# Redesigning a minibinder for a PepSY domain-containing protein

The target is a PepSY domain-containing protein from Burkholderiales.

Target sequence: MVLLLAGPLFLVPAVHAAQTAKAAITQAAPAAAKWQPDAQLTHVSTLRGQADGRAPSWLCTYYSPKAKKSAIVTVRDGGMVEVDADVRNTSVDAIGGDFVDSDQAVAAAAKAGLTFAKAAKDLGFGLVVGGQATGKPQLYWSVMVSGAKGMSGVTLNGKDAAFVKRDDIKY

Starting binder: MSSFRELYFKRNGPELAREILEILRSAPGTEEGEERAMNQIEDLLIKFARENEVSLPYVMEYVFEKVLPRFRLESV

Predicted complex (target, then binder):
Amino acid sequence: MVLLLAGPLFLVPAVHAAQTAKAAITQAAPAAAKWQPDAQLTHVSTLRGQADGRAPSWLCTYYSPKAKKSAIVTVRDGGMVEVDADVRNTSVDAIGGDFVDSDQAVAAAAKAGLTFAKAAKDLGFGLVVGGQATGKPQLYWSVMVSGAKGMSGVTLNGKDAAFVKRDDIKY
Amino acid sequence: MSSFRELYFKRNGPELAREILEILRSAPGTEEGEERAMNQIEDLLIKFARENEVSLPYVMEYVFEKVLPRFRLESV
Repeated sequence: MVLLLAGPLFLVPAVHAAQTAKAAITQAAPAAAKWQPDAQLTHVSTLRGQADGRAPSWLCTYYSPKAKKSAIVTVRDGGMVEVDADVRNTSVDAIGGDFVDSDQAVAAAAKAGLTFAKAAKDLGFGLVVGGQATGKPQLYWSVMVSGAKGMSGVTLNGKDAAFVKRDDIKY
Repeated sequence: MSSFRELYFKRNGPELAREILEILRSAPGTEEGEERAMNQIEDLLIKFARENEVSLPYVMEYVFEKVLPRFRLESV
């Protein structure tokens, strides 16, 4: 069965192209390490979030303490990985390895009252350490929905998806 | 967005917003056209972050708060 499908399977990678944040990070990591061996993940985001927490494109930002520079690694469907090296980044706090994936984040945001269509493909997802100015830095997931009358958002604890706050803006 | 970042985006944000809206308005209504438009927007955000030395998380927040609502309002 599998060998008989080899031809068609080469033409169906797009069905598997949308992926969660952790899957995208796995693809980004080798490119980040090639840029700088000490590269640390500092931000993960997408403008094309789906209701199931997957997206066809992810932007993964890394910081190198040795180089004192950042790189943005773009991961897109079809296995595309591209590095924009040697950018400056004002956020240099590393994301630890213990965080919930984007599918859990979007589910938690929905549980907290964020509304969006089941077929949505334009959600904003972001994972970053924040709150440094308060002296209590924490890892956060943000899930955002933009509409004609405003932006609706939920901020979650990045490590366990616990609700932190709503970020609603009306126009 | 902090007050420093709000000041920075006040001066440099209108040009970014105009460019994003132009990309969205010019996109063909096909799936491929929309995909190319979103790829262009992502590349633009990376370029903006590099040129203005602003981290990508803040650029993304600005887009969702200040830019995309304008396009969605125009599309209604």

All structures and binding effects here are predicted by computer, not measured.

## Round 1: R50N and L56Q

Binder R50 touches target V87 and hydrogen-bonds to the A85 backbone, while binder L56 rests against target H43, L59 and I72. Do R50N and L56Q make a worse binder than the template, the best design so far?

Prediction: Yes, far worse, so both are dropped. No reliable complex emerges. A polar amide probably suits the target's greasy L59 and I72 poorly, though either replacement could be responsible.

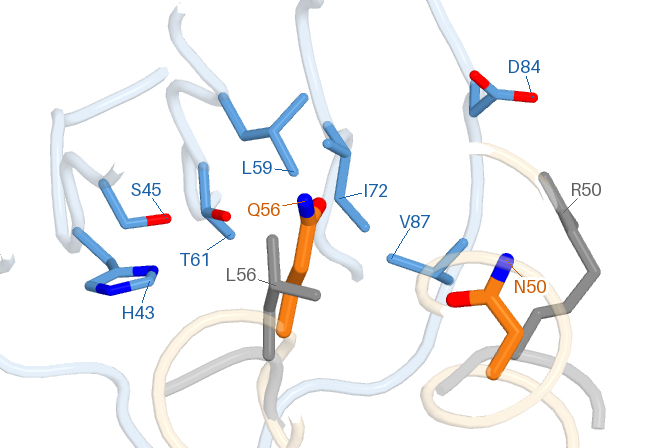
R50N and L56Q overlaid on the template's pose, with old side chains gray, new ones orange and target residues, including L59, I72 and V87, blue. These views use one predicted model apiece and draw its polar contacts as dashes; the text goes by what most predictions agree on, which may be fewer bonds.

## Round 2: L56G

Binder L56 meets target H43, L59 and I72 from helix 3. Does L56G improve binding, or is it a liability?

Prediction: It's a severe liability, and leucine stays. The binder cannot be placed with confidence. Glycine removes the side chain and adds flexibility, likely costing both packing and helix stability.

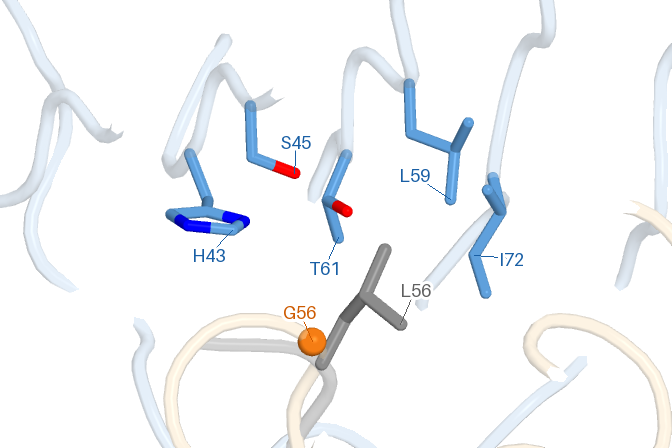
L56G beside target H43, L59 and I72.

## Round 3: L56Y

L56Y offers the same target patch an aromatic ring in place of leucine. Is it an upgrade?

Prediction: No, it's a sideways move, and the template stands. Tyrosine keeps target L59 and I72 but loses H43. The position seems to need hydrophobic bulk more than one exact shape.

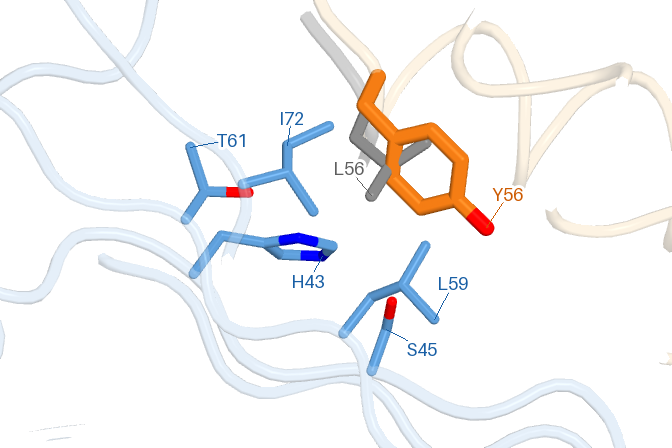
L56Y with target H43, L59 and I72.

## Round 4: N39Q

In helix 2, binder N39 hydrogen-bonds to target R48 and R76. Does N39Q tighten or loosen the modelled complex?

Prediction: It loosens it greatly, so asparagine remains. Glutamine touches R76 but bonds to neither arginine, and binder E42 loses its salt bridge to R48. One extra methylene apparently puts the amide out of position.

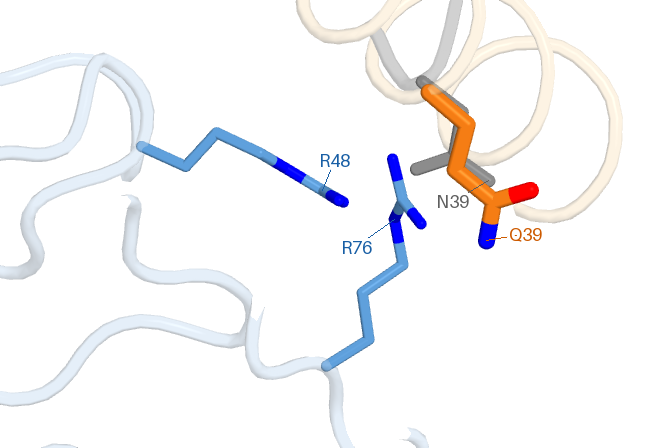
N39Q beside target R48 and R76.

## Round 5: L45Q, P69M and R72Q

Binder L45 grazes target L47, and binder P69 lies against target Y171. Binder R72 forms a salt bridge with target D122 and a hydrogen bond to the S146 backbone. Is binding worse after L45Q, P69M and R72Q?

Prediction: Yes, much worse, and none is kept. There is no dependable pose to inspect. Losing the charge opposite D122 may matter, but the three effects cannot be separated.

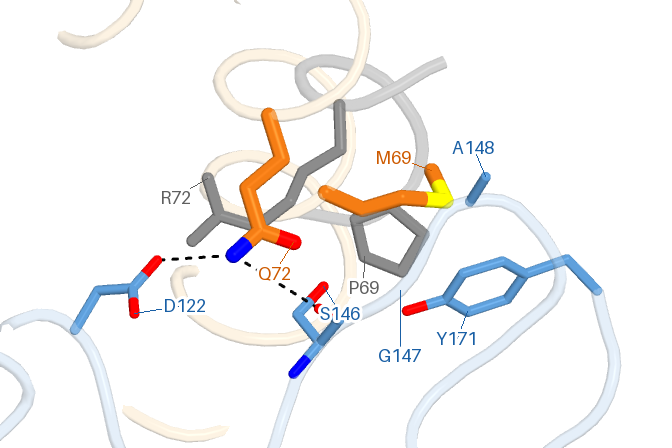
P69M and R72Q near target D122, S146 and Y171.

## Round 6: F64M

In helix 3, binder F64 sits among target L47, L123, G124, M144 and S146. Does F64M help binding or hinder it?

Prediction: It helps, and joins the template. Methionine retains target L47, G124 and M144, adds V145, and makes a backbone hydrogen bond with S146. A flexible hydrophobic chain may fit this surface better than a rigid ring.

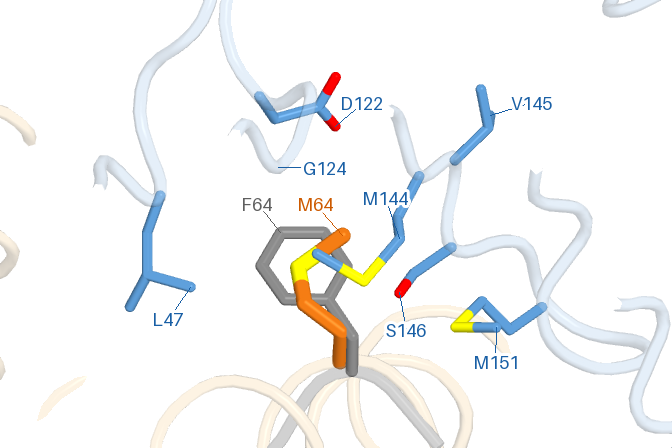
F64M among target L47, M144, V145 and S146.

## Round 7: E53K

Binder loop residue E53 forms a salt bridge with target R88. Is the charge reversal E53K an upgrade?

Prediction: No, binding is about level, and glutamate stays. Lysine loses the bridge but still touches R88, suggesting that this charge pair contributes little.

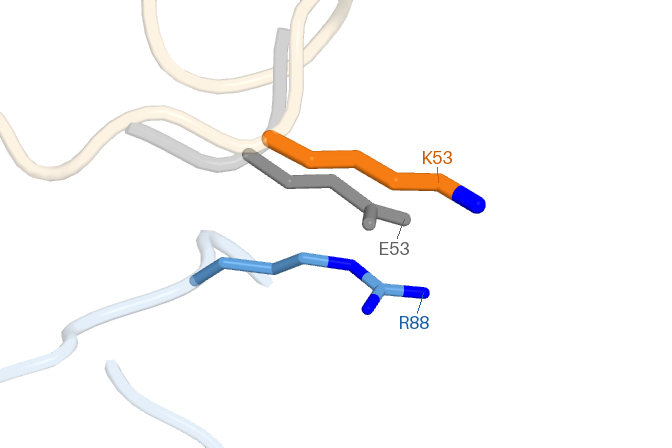
E53K next to target R88.

## Round 8: S55L and M60N

Binder S55, in the same loop, touches target N89 and hydrogen-bonds to T90. Binder M60, in helix 3, covers target S45, T46 and L47. Do S55L and M60N tighten or loosen the modelled complex?

Prediction: They tighten it, and both carry forward. Leucine lies against target H43, T90 and S91, while asparagine keeps only L47. Broader loop packing may outweigh the lost contacts, though neither replacement is tested alone.

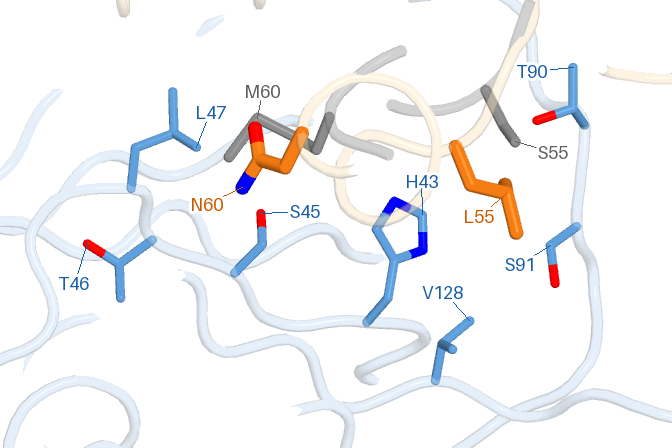
S55L and M60N with target H43, L47, T90 and S91.

## Round 9: L45V

Binder L45, in helix 2, now leans on target L47. Does L45V make a worse binder?

Prediction: Yes, by a wide margin, so leucine is retained. Valine makes no lasting target contact. It is probably too short to reach L47, and its branching near the backbone is less suited to a helix.

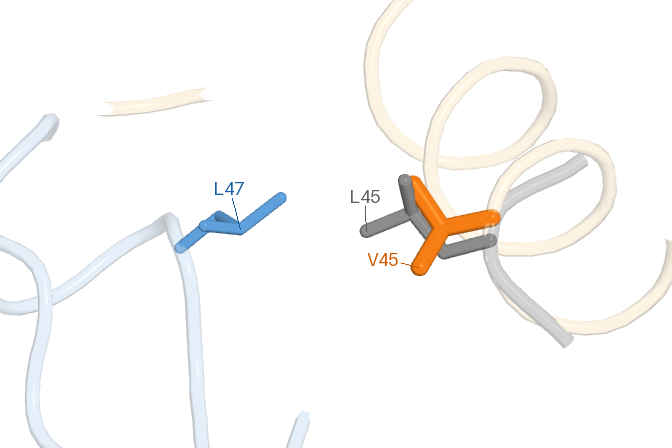
L45V opposite target L47.

## Round 10: K66V

Binder K66, in helix 3, has no consistent partner on the target. Is K66V an improvement or a liability?

Prediction: It's a liability, and is discarded. Valine only brushes target Y171, while contacts shift around the binder's distant loop. The contacts offer no clear explanation.

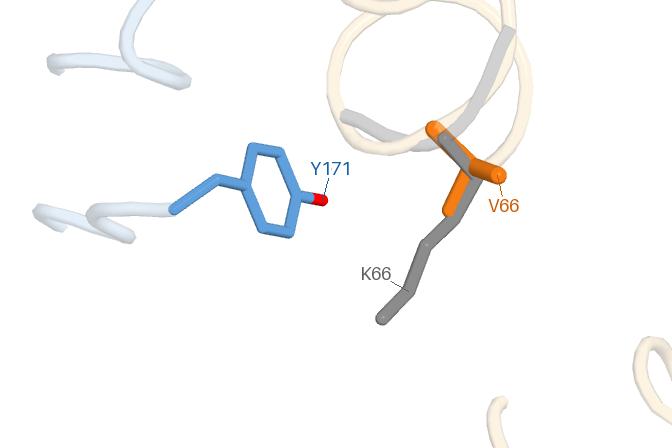
K66V near target Y171.

## Round 11: R50K, E65A and R72K

Binder R50 now pairs with target D84 and touches V87. Binder E65 meets target I169 and Y171, while binder R72 pairs with target D122 and hydrogen-bonds to S146. Are R50K, E65A and R72K together an upgrade?

Prediction: Yes, and all three enter the template. K50 keeps target V87 but not D84, A65 nestles against target M151 and I169, and K72 preserves the D122 bridge. Nearby, binder E61 gains packing and binder K66 bonds to the target's K170 backbone. Removing a charge beside hydrophobic residues may help, but the credit belongs to the set.

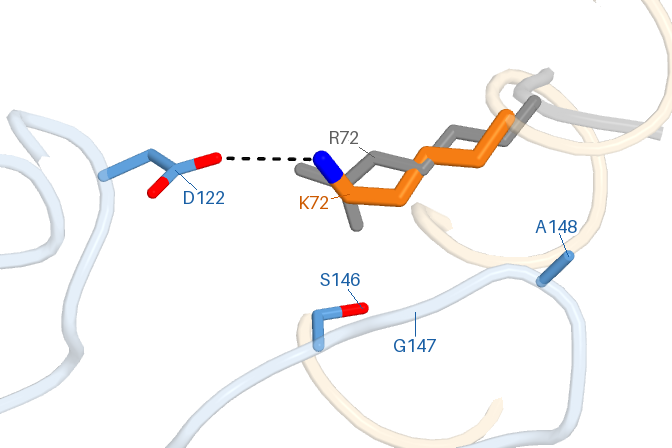
R72K beside target D122, S146 and G147.

## Round 12: K50D, N60R and K66G

Binder K50, N60 and K66 contact target V87, L47 and K170, respectively. Do K50D, N60R and K66G tighten or loosen the computed complex?

Prediction: They loosen it drastically, and the template holds. No trustworthy pose results. Possible causes include an acid near target D84, a bulky arginine crowding L47, and glycine destabilizing helix 3.

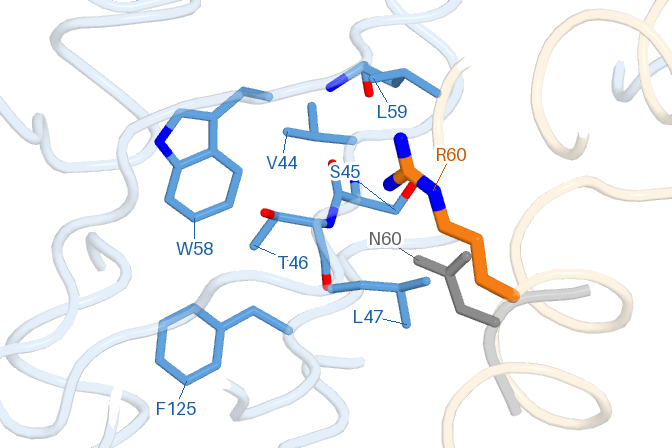
N60R overlaid on the template's pose, near target S45, T46 and L47.

## Round 13: P69E

In helix 3, binder P69 tucks against target A148, G150 and Y171. Is the binder worse after P69E?

Prediction: Yes, far worse, so proline stays. The bound arrangement becomes uncertain. This largely nonpolar niche probably prefers a compact ring to a carboxylate that needs water around it.

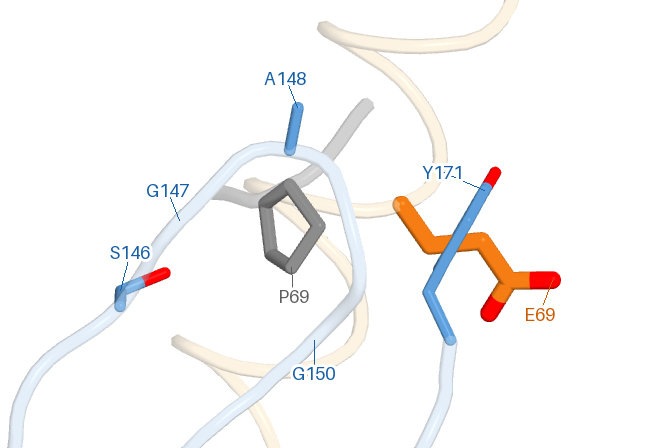
P69E overlaid on the template's pose, with target A148, G150 and Y171.

## Round 14: E42L, L55P and L68V

Binder E42 forms salt bridges with target R48 and R76, hydrogen-bonds to S57 and touches L59. Binder L55 meets target H43, T90 and S91, and binder L68 meets target S146. Do E42L, L55P and L68V improve binding or impair it?

Prediction: They impair it badly, and all are dropped. L42 keeps only target L59, P55 merely skims S91, and V68 still reaches S146. Binder D43 also loses its bridge to target R76. Disruption around the arginines is a plausible cause, although the loop replacement may contribute.

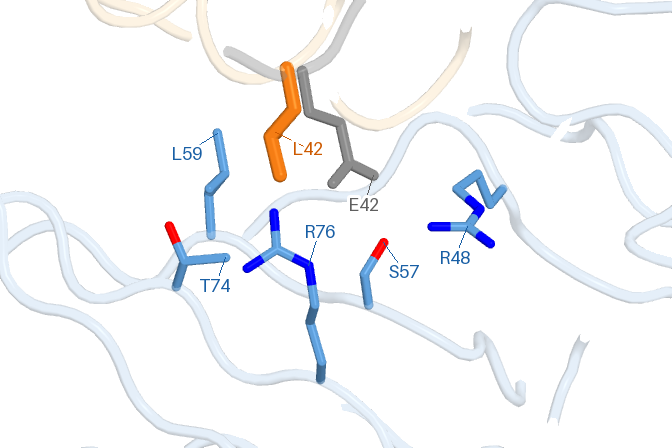
E42L among target R48, S57, L59 and R76.

## Round 15: M38W, K50V and L68Y

Binder M38, K50 and L68 rest on target R48, V87 and S146, respectively. Do M38W, K50V and L68Y amount to an upgrade?

Prediction: No, they're a steep downgrade, and are left behind. The model finds no convincing placement. The large rings may crowd the interface, or valine may weaken helix 2.

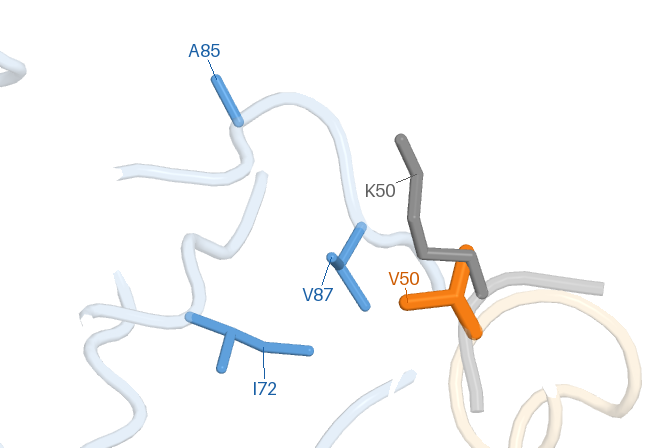
K50V overlaid on the template's pose, near target I72, A85 and V87.

## Round 16: K66H

Binder K66 hydrogen-bonds to the backbone of target K170. Does K66H tighten or loosen the modelled complex?

Prediction: Neither appreciably, so lysine remains. Histidine bonds to target Y171 instead, apparently trading one polar contact for a comparable one.

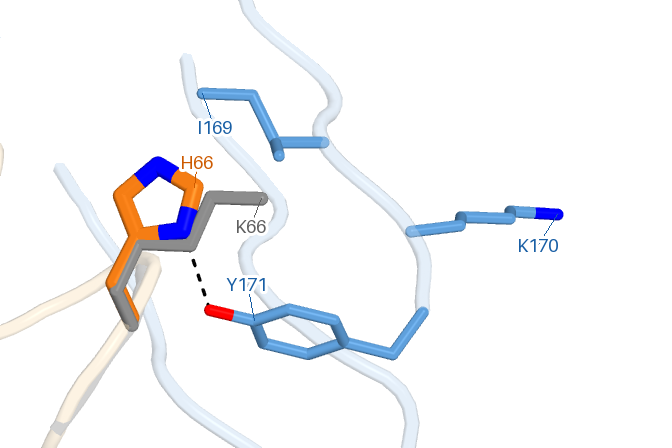
K66H beside target I169, K170 and Y171.

## Round 17: N39D

Binder N39 still hydrogen-bonds to target R48 and R76. Does N39D make a worse binder?

Prediction: No, it binds about the same, and the template is unchanged. Aspartate forms salt bridges with both arginines. Unlike glutamine, it matches asparagine's length, suggesting that reach matters more than charge here.

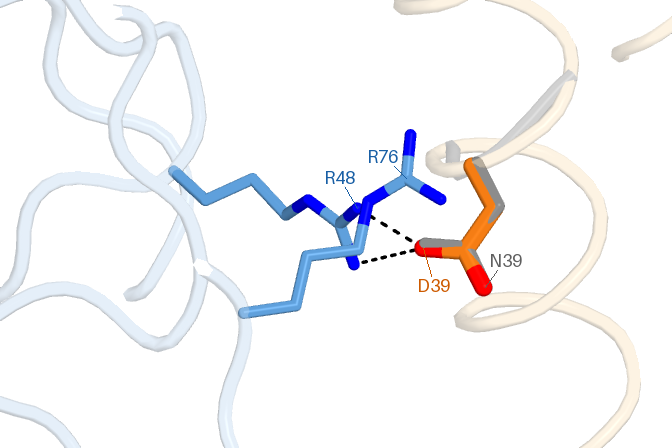
N39D with target R48 and R76.

## The final design: R50K, S55L, M60N, F64M, E65A and R72K

The best design is the template from round 11. It has a confidently modelled interface and is predicted to bind far better than the start.

Final binder: MSSFRELYFKRNGPELAREILEILRSAPGTEEGEERAMNQIEDLLIKFAKENEVLLPYVNEYVMAKVLPRFKLESV

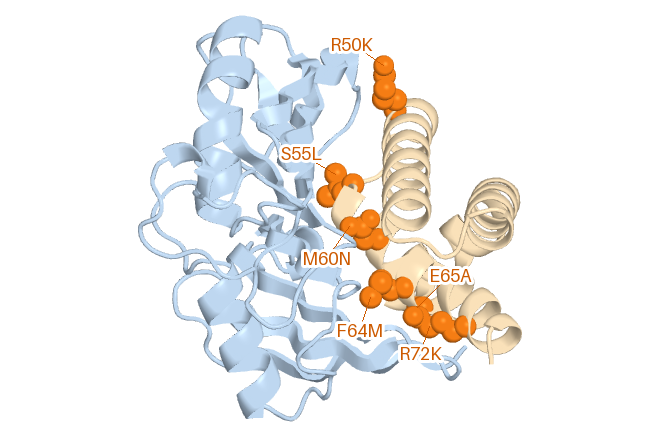
The final complex, with the target pale blue, the binder pale orange and replaced side chains as orange spheres.

## What this target wants

The predictions favor a precise polar cluster facing target R48 and R76: a short asparagine or aspartate at binder position 39, alongside the acids E42 and D43. Beside it, they favor hydrophobic side chains with enough reach: leucine at 45 against target L47, and leucine or tyrosine at 56 against target L59 and I72.

Along binder helix 3, they prefer methionine to phenylalanine at 64, and proline to glutamate at 69. Every template keeps a positive charge at 72, opposite target D122. Binder L55 with N60, and K50 with A65 and K72, are supported only as groups.

The predictions argue against lengthening binder residue 39, shortening 45, stripping the side chain from 56 or placing valine at 66. They also caution against chasing salt bridges alone, since losing one at 53 or gaining them at 39 hardly moves predicted binding.